# Editing a helical minibinder against a Deinococcus VapC toxin

An arginine projected from a helix of the target, offering a charged tip and a long aliphatic stem beside a patch of nonpolar side chains. That target was a Deinococcus VapC family toxin from a type II toxin-antitoxin system, and its partner was a 63-residue minibinder.

Target sequence: MSNLVIVDSDVWSEGFRKVQGEPTPHLLMLRQLVTEGRVQMLGCIRQEVLQGLKSAATFERIRDQLQAFPDVALTERDYERAAKFFNLCRSKGIQGSSTDFLICASSVSYGLPVLTKDKDFDLYAQHLPLQLVKV

Starting binder: SPITAAELEREPKKSFAYLELNYGLSDENVAFIQRLIRRAKRAEDLEEVKRELEELVRRVEAG

Predicted structure:
């Protein structure tokens, strides 16, 4: 059984920015997951992390580091599942981004929990078979 | 767990990611780590790389 964890972009971004104050429990968990080799990356998360970096030098440095964490590919079925989850949550009055539901679909398809700071994922988990890492 | 010189050699990208996530690194510290990784890949002075890595960690933890 896999012990991998999908880590949302908001946790990565906290780690790669200069942080004033104490790290969140989410960042502490990410640091541990990296040490344990338990990070599963997704292309949509990789894109969000990198597009948030303003300088070309920083972009190239972080891009190279993130090569340590290979993506898992999404299939046609994964995209269709993401759309189904989007429509289901919308029918319950819950709005989220396309990226949020790609993450949800990937979590379900691979049986991997999600580590995120985004409270909207608590709402998604009320209606989707989504597992969230408790911090 | 601290990153070792051997880990810098074997898994340099993961090791660098760990240091970056764990410490708010200045541009100088980034450049220093990049040099340590190049030296570790050559496997010619790993004892010195180990000492320099430990000193960097102590310095960033202190400040």

All structures and binding outcomes described here were predicted, and none was measured. Each mutant was compared with the parent sequence, meaning the best design at that point. Edits always refer to the binder.

## E20A

Glu20, in the binder's first helix, formed a salt bridge with the target's Arg61, hydrogen-bonded to its Gln65 and rested against its Phe16. With alanine there, computed binding went down sharply. No reliable pose emerged, probably because a methyl group could supply neither polar interaction.

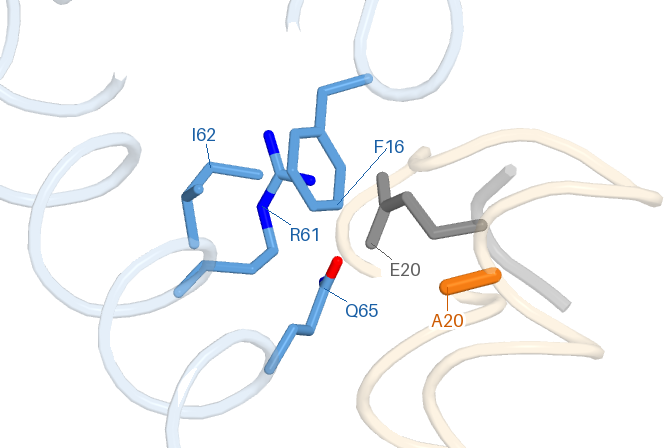
E20A near the target's Phe16, Arg61 and Gln65, with the old side chain gray, the new one orange and target residues blue. Only one of the repeated predictions is pictured each time, with dashes for its possible hydrogen bonds; only those that persist from model to model count as bonds in the text.

## E20D

Aspartate preserved the charge that Glu20 presented to the target's Arg61, on a shorter side chain. The modelled interaction got weaker. The salt bridge and hydrogen bond survived, but binder Lys13 stopped packing against the target's Asp64 and Gln65, suggesting that the shorter reach shifted the helix.

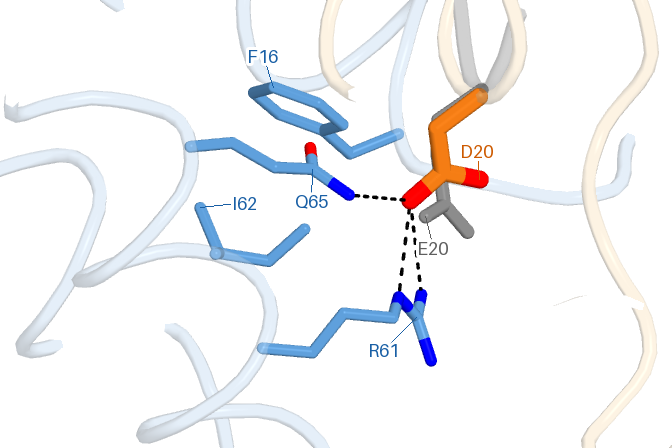
E20D with the target's Phe16, Arg61 and Gln65.

## E20N

Asparagine put a neutral amide where Glu20 had met the target's Arg61 and Gln65. This was predicted to be very harmful, and the binder's placement became uncertain. Since similarly sized aspartate had held a pose, the negative charge appeared important.

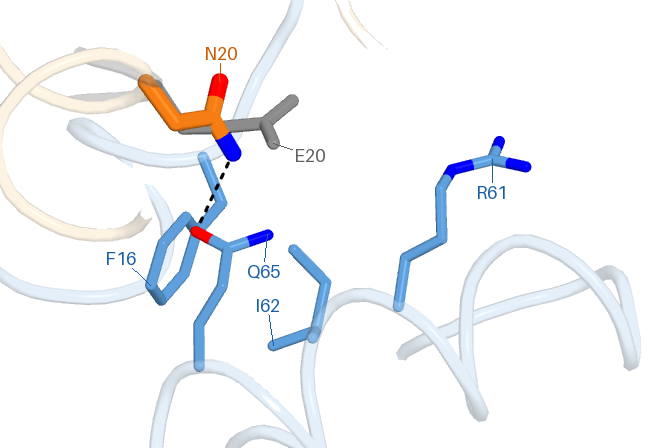
E20N beside the target's Phe16, Arg61 and Gln65.

## L21A

Leu21, also in the first helix, nestled among the target's Trp12, Gly15, Phe16 and Leu30 and shared a backbone hydrogen bond with Arg31. Trimming it to alanine lowered computed binding steeply. The model found no convincing arrangement, presumably because this nonpolar hollow was left unfilled.

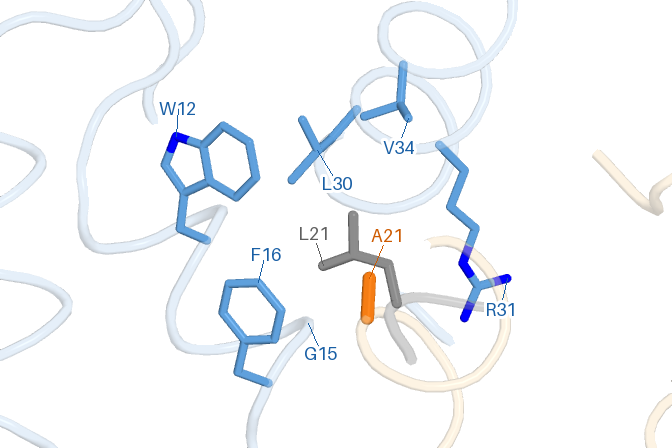
L21A laid onto the earlier pose, among the target's Trp12, Gly15, Phe16 and Leu30.

## L21D

Aspartate was next substituted for Leu21, against the target's Trp12, Phe16 and Leu30. The modelled interaction got much weaker. No dependable pose remained; besides losing hydrophobic bulk, the edit would have stripped water from a carboxylate, which is costly.

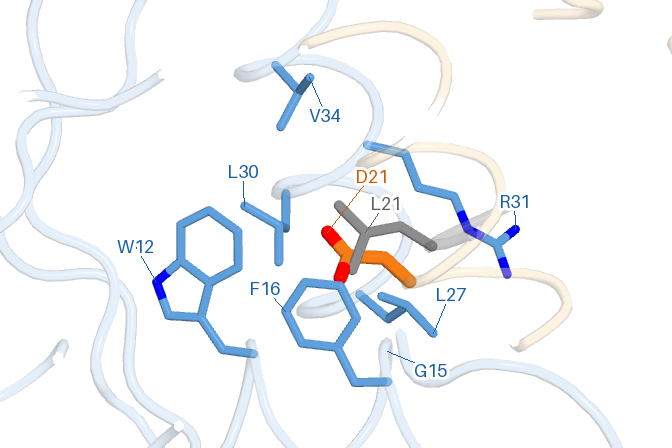
L21D overlaid on the earlier pose, with the target's Trp12, Phe16, Leu30 and Arg31.

## E20Y

Tyrosine offered a ring and a hydroxyl in place of Glu20, the partner of the target's Arg61 and Gln65. Computed binding fell a long way. The complex could not be modelled with confidence, as with the other uncharged replacements, so aromatic bulk seemed no substitute for the salt bridge.

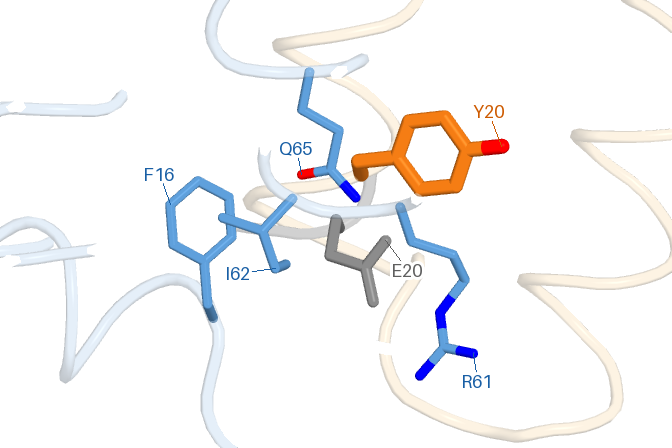
E20Y alongside the target's Phe16, Arg61 and Gln65.

## F16Y

The binder's own Phe16 lay against the target's Arg61 and Gln65. Adding a hydroxyl to its ring was predicted to be strongly harmful. Tyrosine kept both partners and binder Glu20 gained packing on Gln65, while binder Lys13 and Leu21 lost touch with the target's Gln65 and Trp12, respectively. These modest shifts did not explain so large a drop.

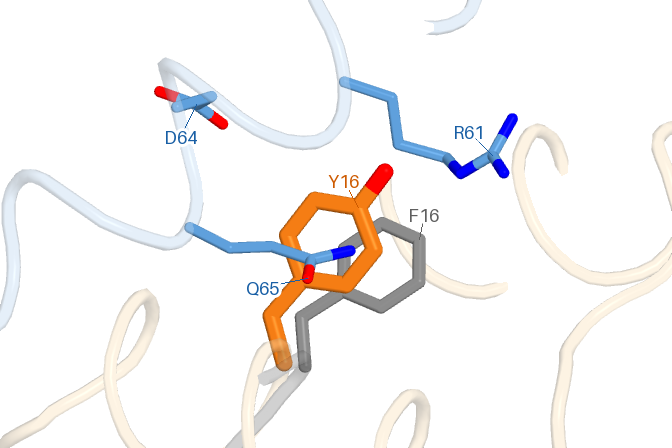
F16Y with the target's Arg61, Asp64 and Gln65.

## A17S

Ala17, in the first helix, touched the ring of the target's Phe69. Serine made the modelled interaction far weaker. There was no trustworthy pose to inspect, but a hydroxyl plausibly suited this nonpolar spot poorly, and serine also favors helices less than alanine does.

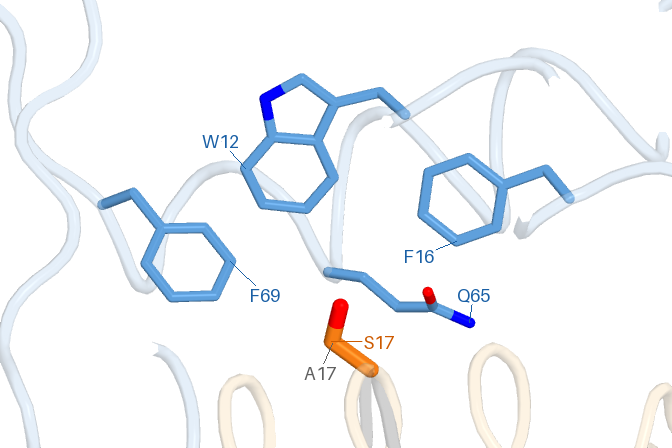
A17S near the target's Trp12, Phe16, Gln65 and Phe69.

## K14R

Binder Lys14 leaned on Phe69, in a target loop. Exchanging it for arginine left computed binding about level, and the edit was not kept. Arginine also reached the target's Val34, but one flexible cation apparently served much like another.

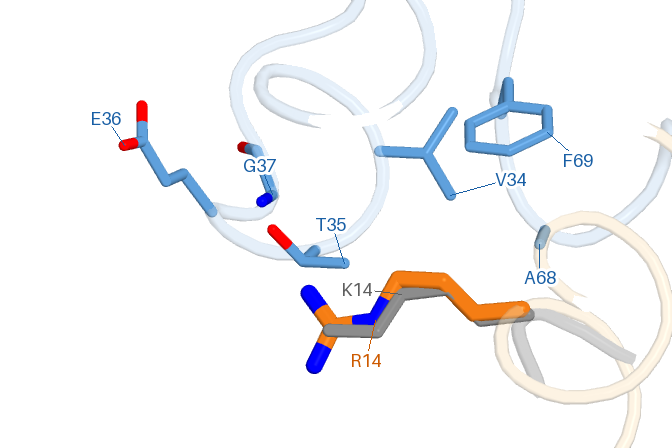
K14R beside the target's Val34 and Phe69.

## K14Y

Tyrosine then replaced Lys14 against the target's Phe69. Computed binding went up, and this mutant became the parent sequence. Tyr14 packed against the target's Val34, Ala68 and Phe69 and hydrogen-bonded to the Val34 backbone. A ring with a polar tip probably matched this surface well enough to outweigh losses elsewhere, including the salt bridge from binder Lys13 to the target's Asp64.

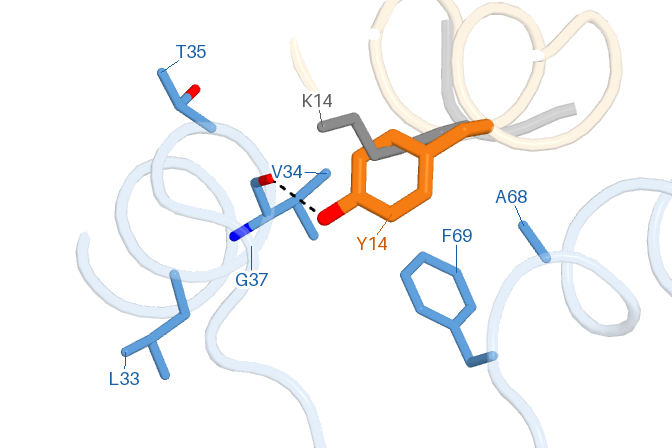
K14Y with the target's Val34, Ala68 and Phe69.

## Y18D

Binder Tyr18 only grazed the target's Val34 and Thr35. Aspartate in its place was predicted to be severely harmful. No clear binding mode was found, which such light contact hardly explained; the ring may have supported the binder's helix or sheltered the neighboring nonpolar patch.

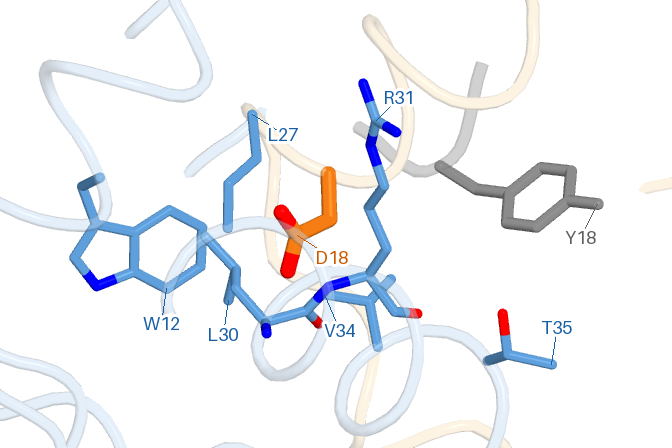
Y18D placed on the earlier pose, near the target's Val34 and Thr35.

## A17V

In the parent sequence, Ala17 now touched the target's Gln65 and Phe69. With valine, the modelled interaction got stronger, and the edit was carried forward. Val17 kept the same partners, while in the second helix binder Asp27 formed a salt bridge with the target's Arg61 and binder Gln34 hydrogen-bonded to its Asp64. The benefit may have come from reseating this particular design more than from local packing.

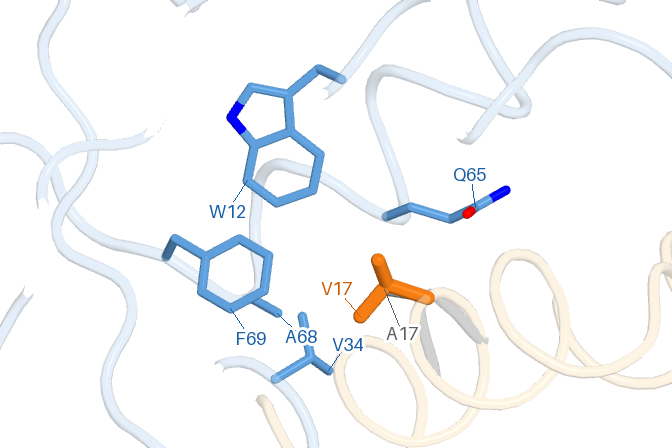
A17V among the target's Trp12, Val34, Gln65 and Phe69.

## Y18E

Glutamate, longer than aspartate, replaced Tyr18 at its glancing contact with the target's Val34 and Thr35. Computed binding went down heavily. Again no pose was credible, so either the missing ring or the added negative charge was a likely cause.

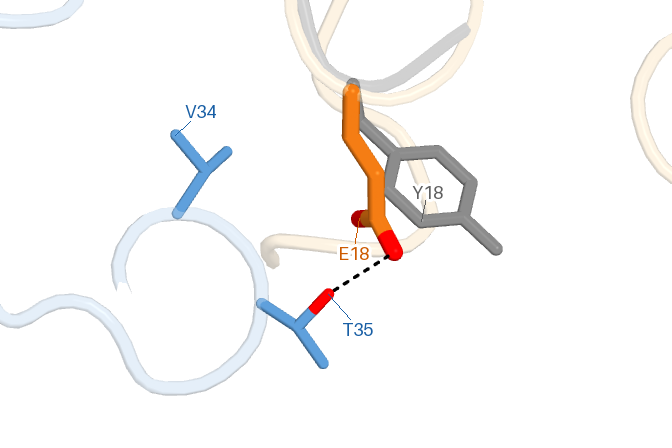
E18's side chain and the tyrosine it replaces in Y18E, next to the target's Val34 and Thr35.

## K50L

Lys50, in the binder's third helix, had no lasting contact with the target. Changing it to leucine weakened the modelled interaction. Leucine made no steady contact either, so the interface offered no explanation.

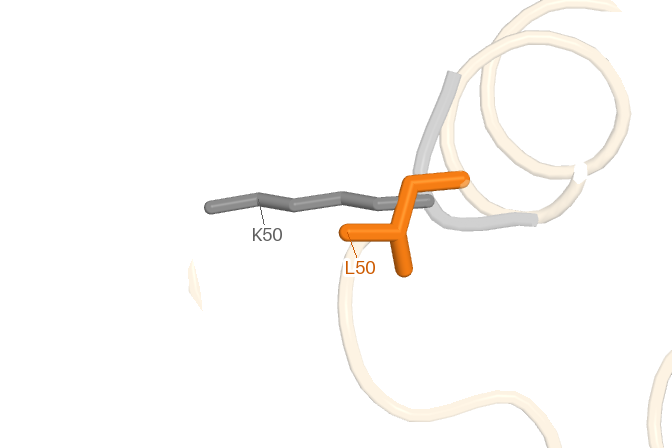
K50L, with no target residue close enough to draw.

## P12I

Pro12, early in the binder's first helix, did not consistently touch the target. Isoleucine there raised computed binding greatly and joined the parent sequence. Ile12 likewise made no steady contact, although binder Val17 now reached the target's Phe16. The effect was probably indirect: removing proline's backbone constraint may have let the helix settle more favorably.

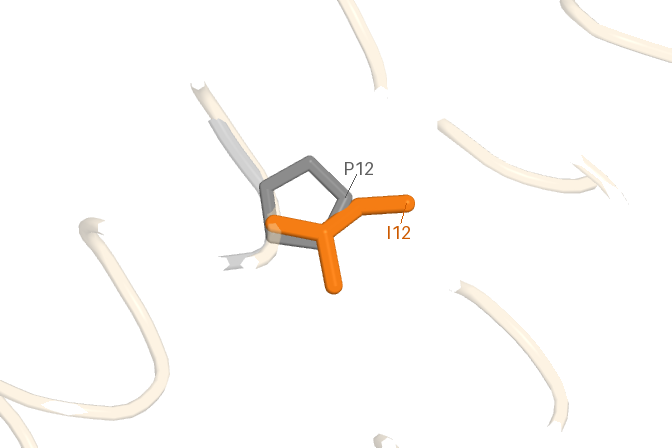
P12I, shown without target residues because none is near enough.

## D27V

Binder Asp27 formed a salt bridge with the target's Arg61. Replacing it with valine was predicted to be harmless but brought no gain, so aspartate stayed. Val27 had no persistent target contact, suggesting that this bridge was dispensable while Glu20 still engaged the arginine.

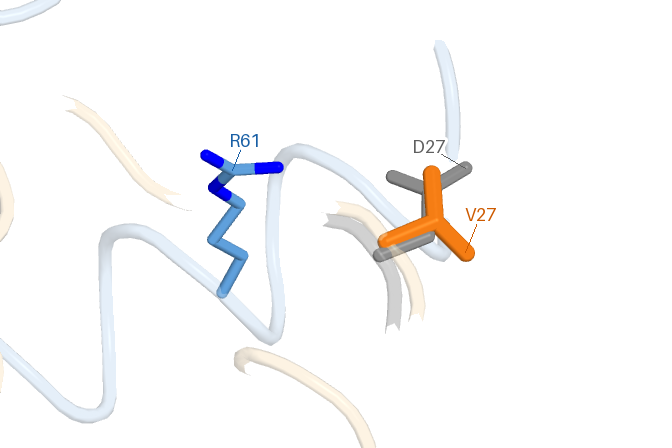
D27V and the target's Arg61.

## V17A

Binder Val17 rested on the target's Phe16, Gln65 and Phe69. Reverting it to alanine barely moved computed binding, and valine was retained. Ala17 lost only the contact with Phe16. With Ile12 present, valine's earlier advantage had apparently faded.

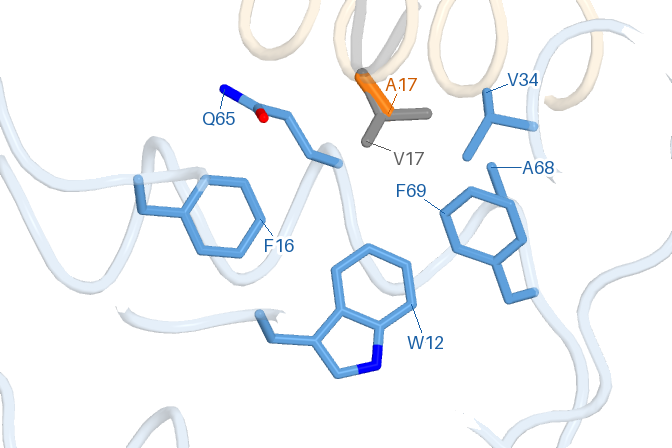
V17A with the target's Phe16, Gln65 and Phe69.

## L25R

Leu25, in a binder loop, shared a backbone hydrogen bond with the target's Arg61. With arginine, the modelled interaction was essentially unchanged, and the edit was not adopted. Arg25 packed on Arg61 but brought positive charge near it and the target's Lys18. The binder also lost the Asp27 salt bridge and the packing of Glu20 on the target's Phe16. The new packing may have offset these costs.

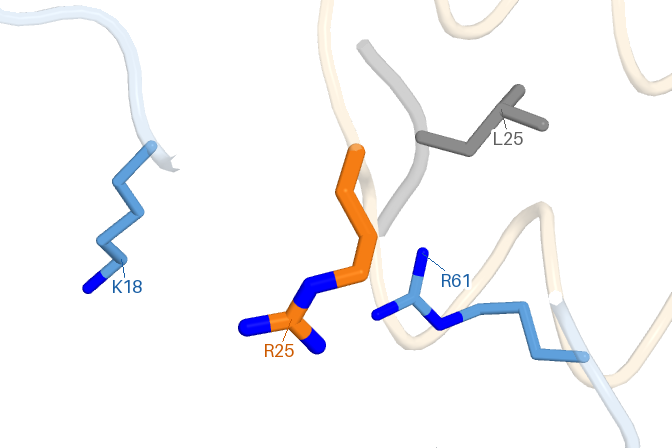
L25R near the target's Lys18 and Arg61.

## What the target asked of a binder

The best design carried P12I, K14Y and A17V. Its interface was predicted with confidence, and its computed binding was far stronger than that of the starting binder.

Final binder: SPITAAELEREIKYSFVYLELNYGLSDENVAFIQRLIRRAKRAEDLEEVKRELEELVRRVEAG

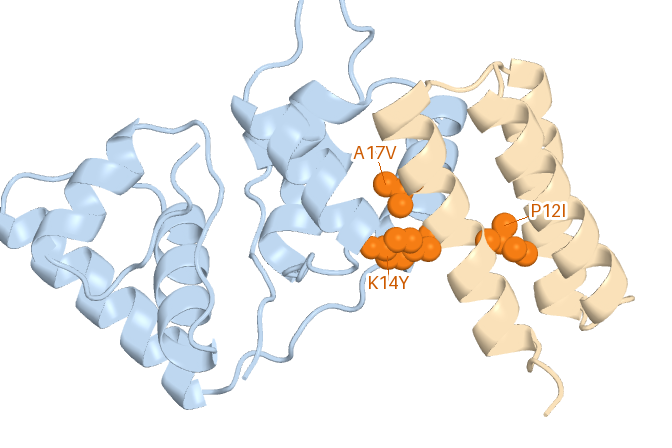
The final complex, with the target pale blue, the binder pale orange and side chains that differ from the start as orange spheres.

The predictions favored an interface carried by the binder's first helix. Position 20 needed a negative charge, preferably glutamate, to meet the target's Arg61 and Gln65. Position 21 called for hydrophobic bulk, as in leucine, against the target's Gly15, Phe16 and Leu30. Tyrosine suited position 14, covering the target's Val34, Ala68 and Phe69 while bonding to backbone. Phenylalanine was preferred at 16, a small nonpolar residue at 17, and isoleucine over proline at 12.

The predictions argued against neutralizing position 20, making 21 small or charged, adding hydroxyls at 16 or 17, and exchanging binder Tyr18 for an acid. Binder positions 25 and 27 tolerated the edits tried, whereas leucine at 50 was unfavorable, so a residue's distance from the target did not guarantee that it could be changed freely.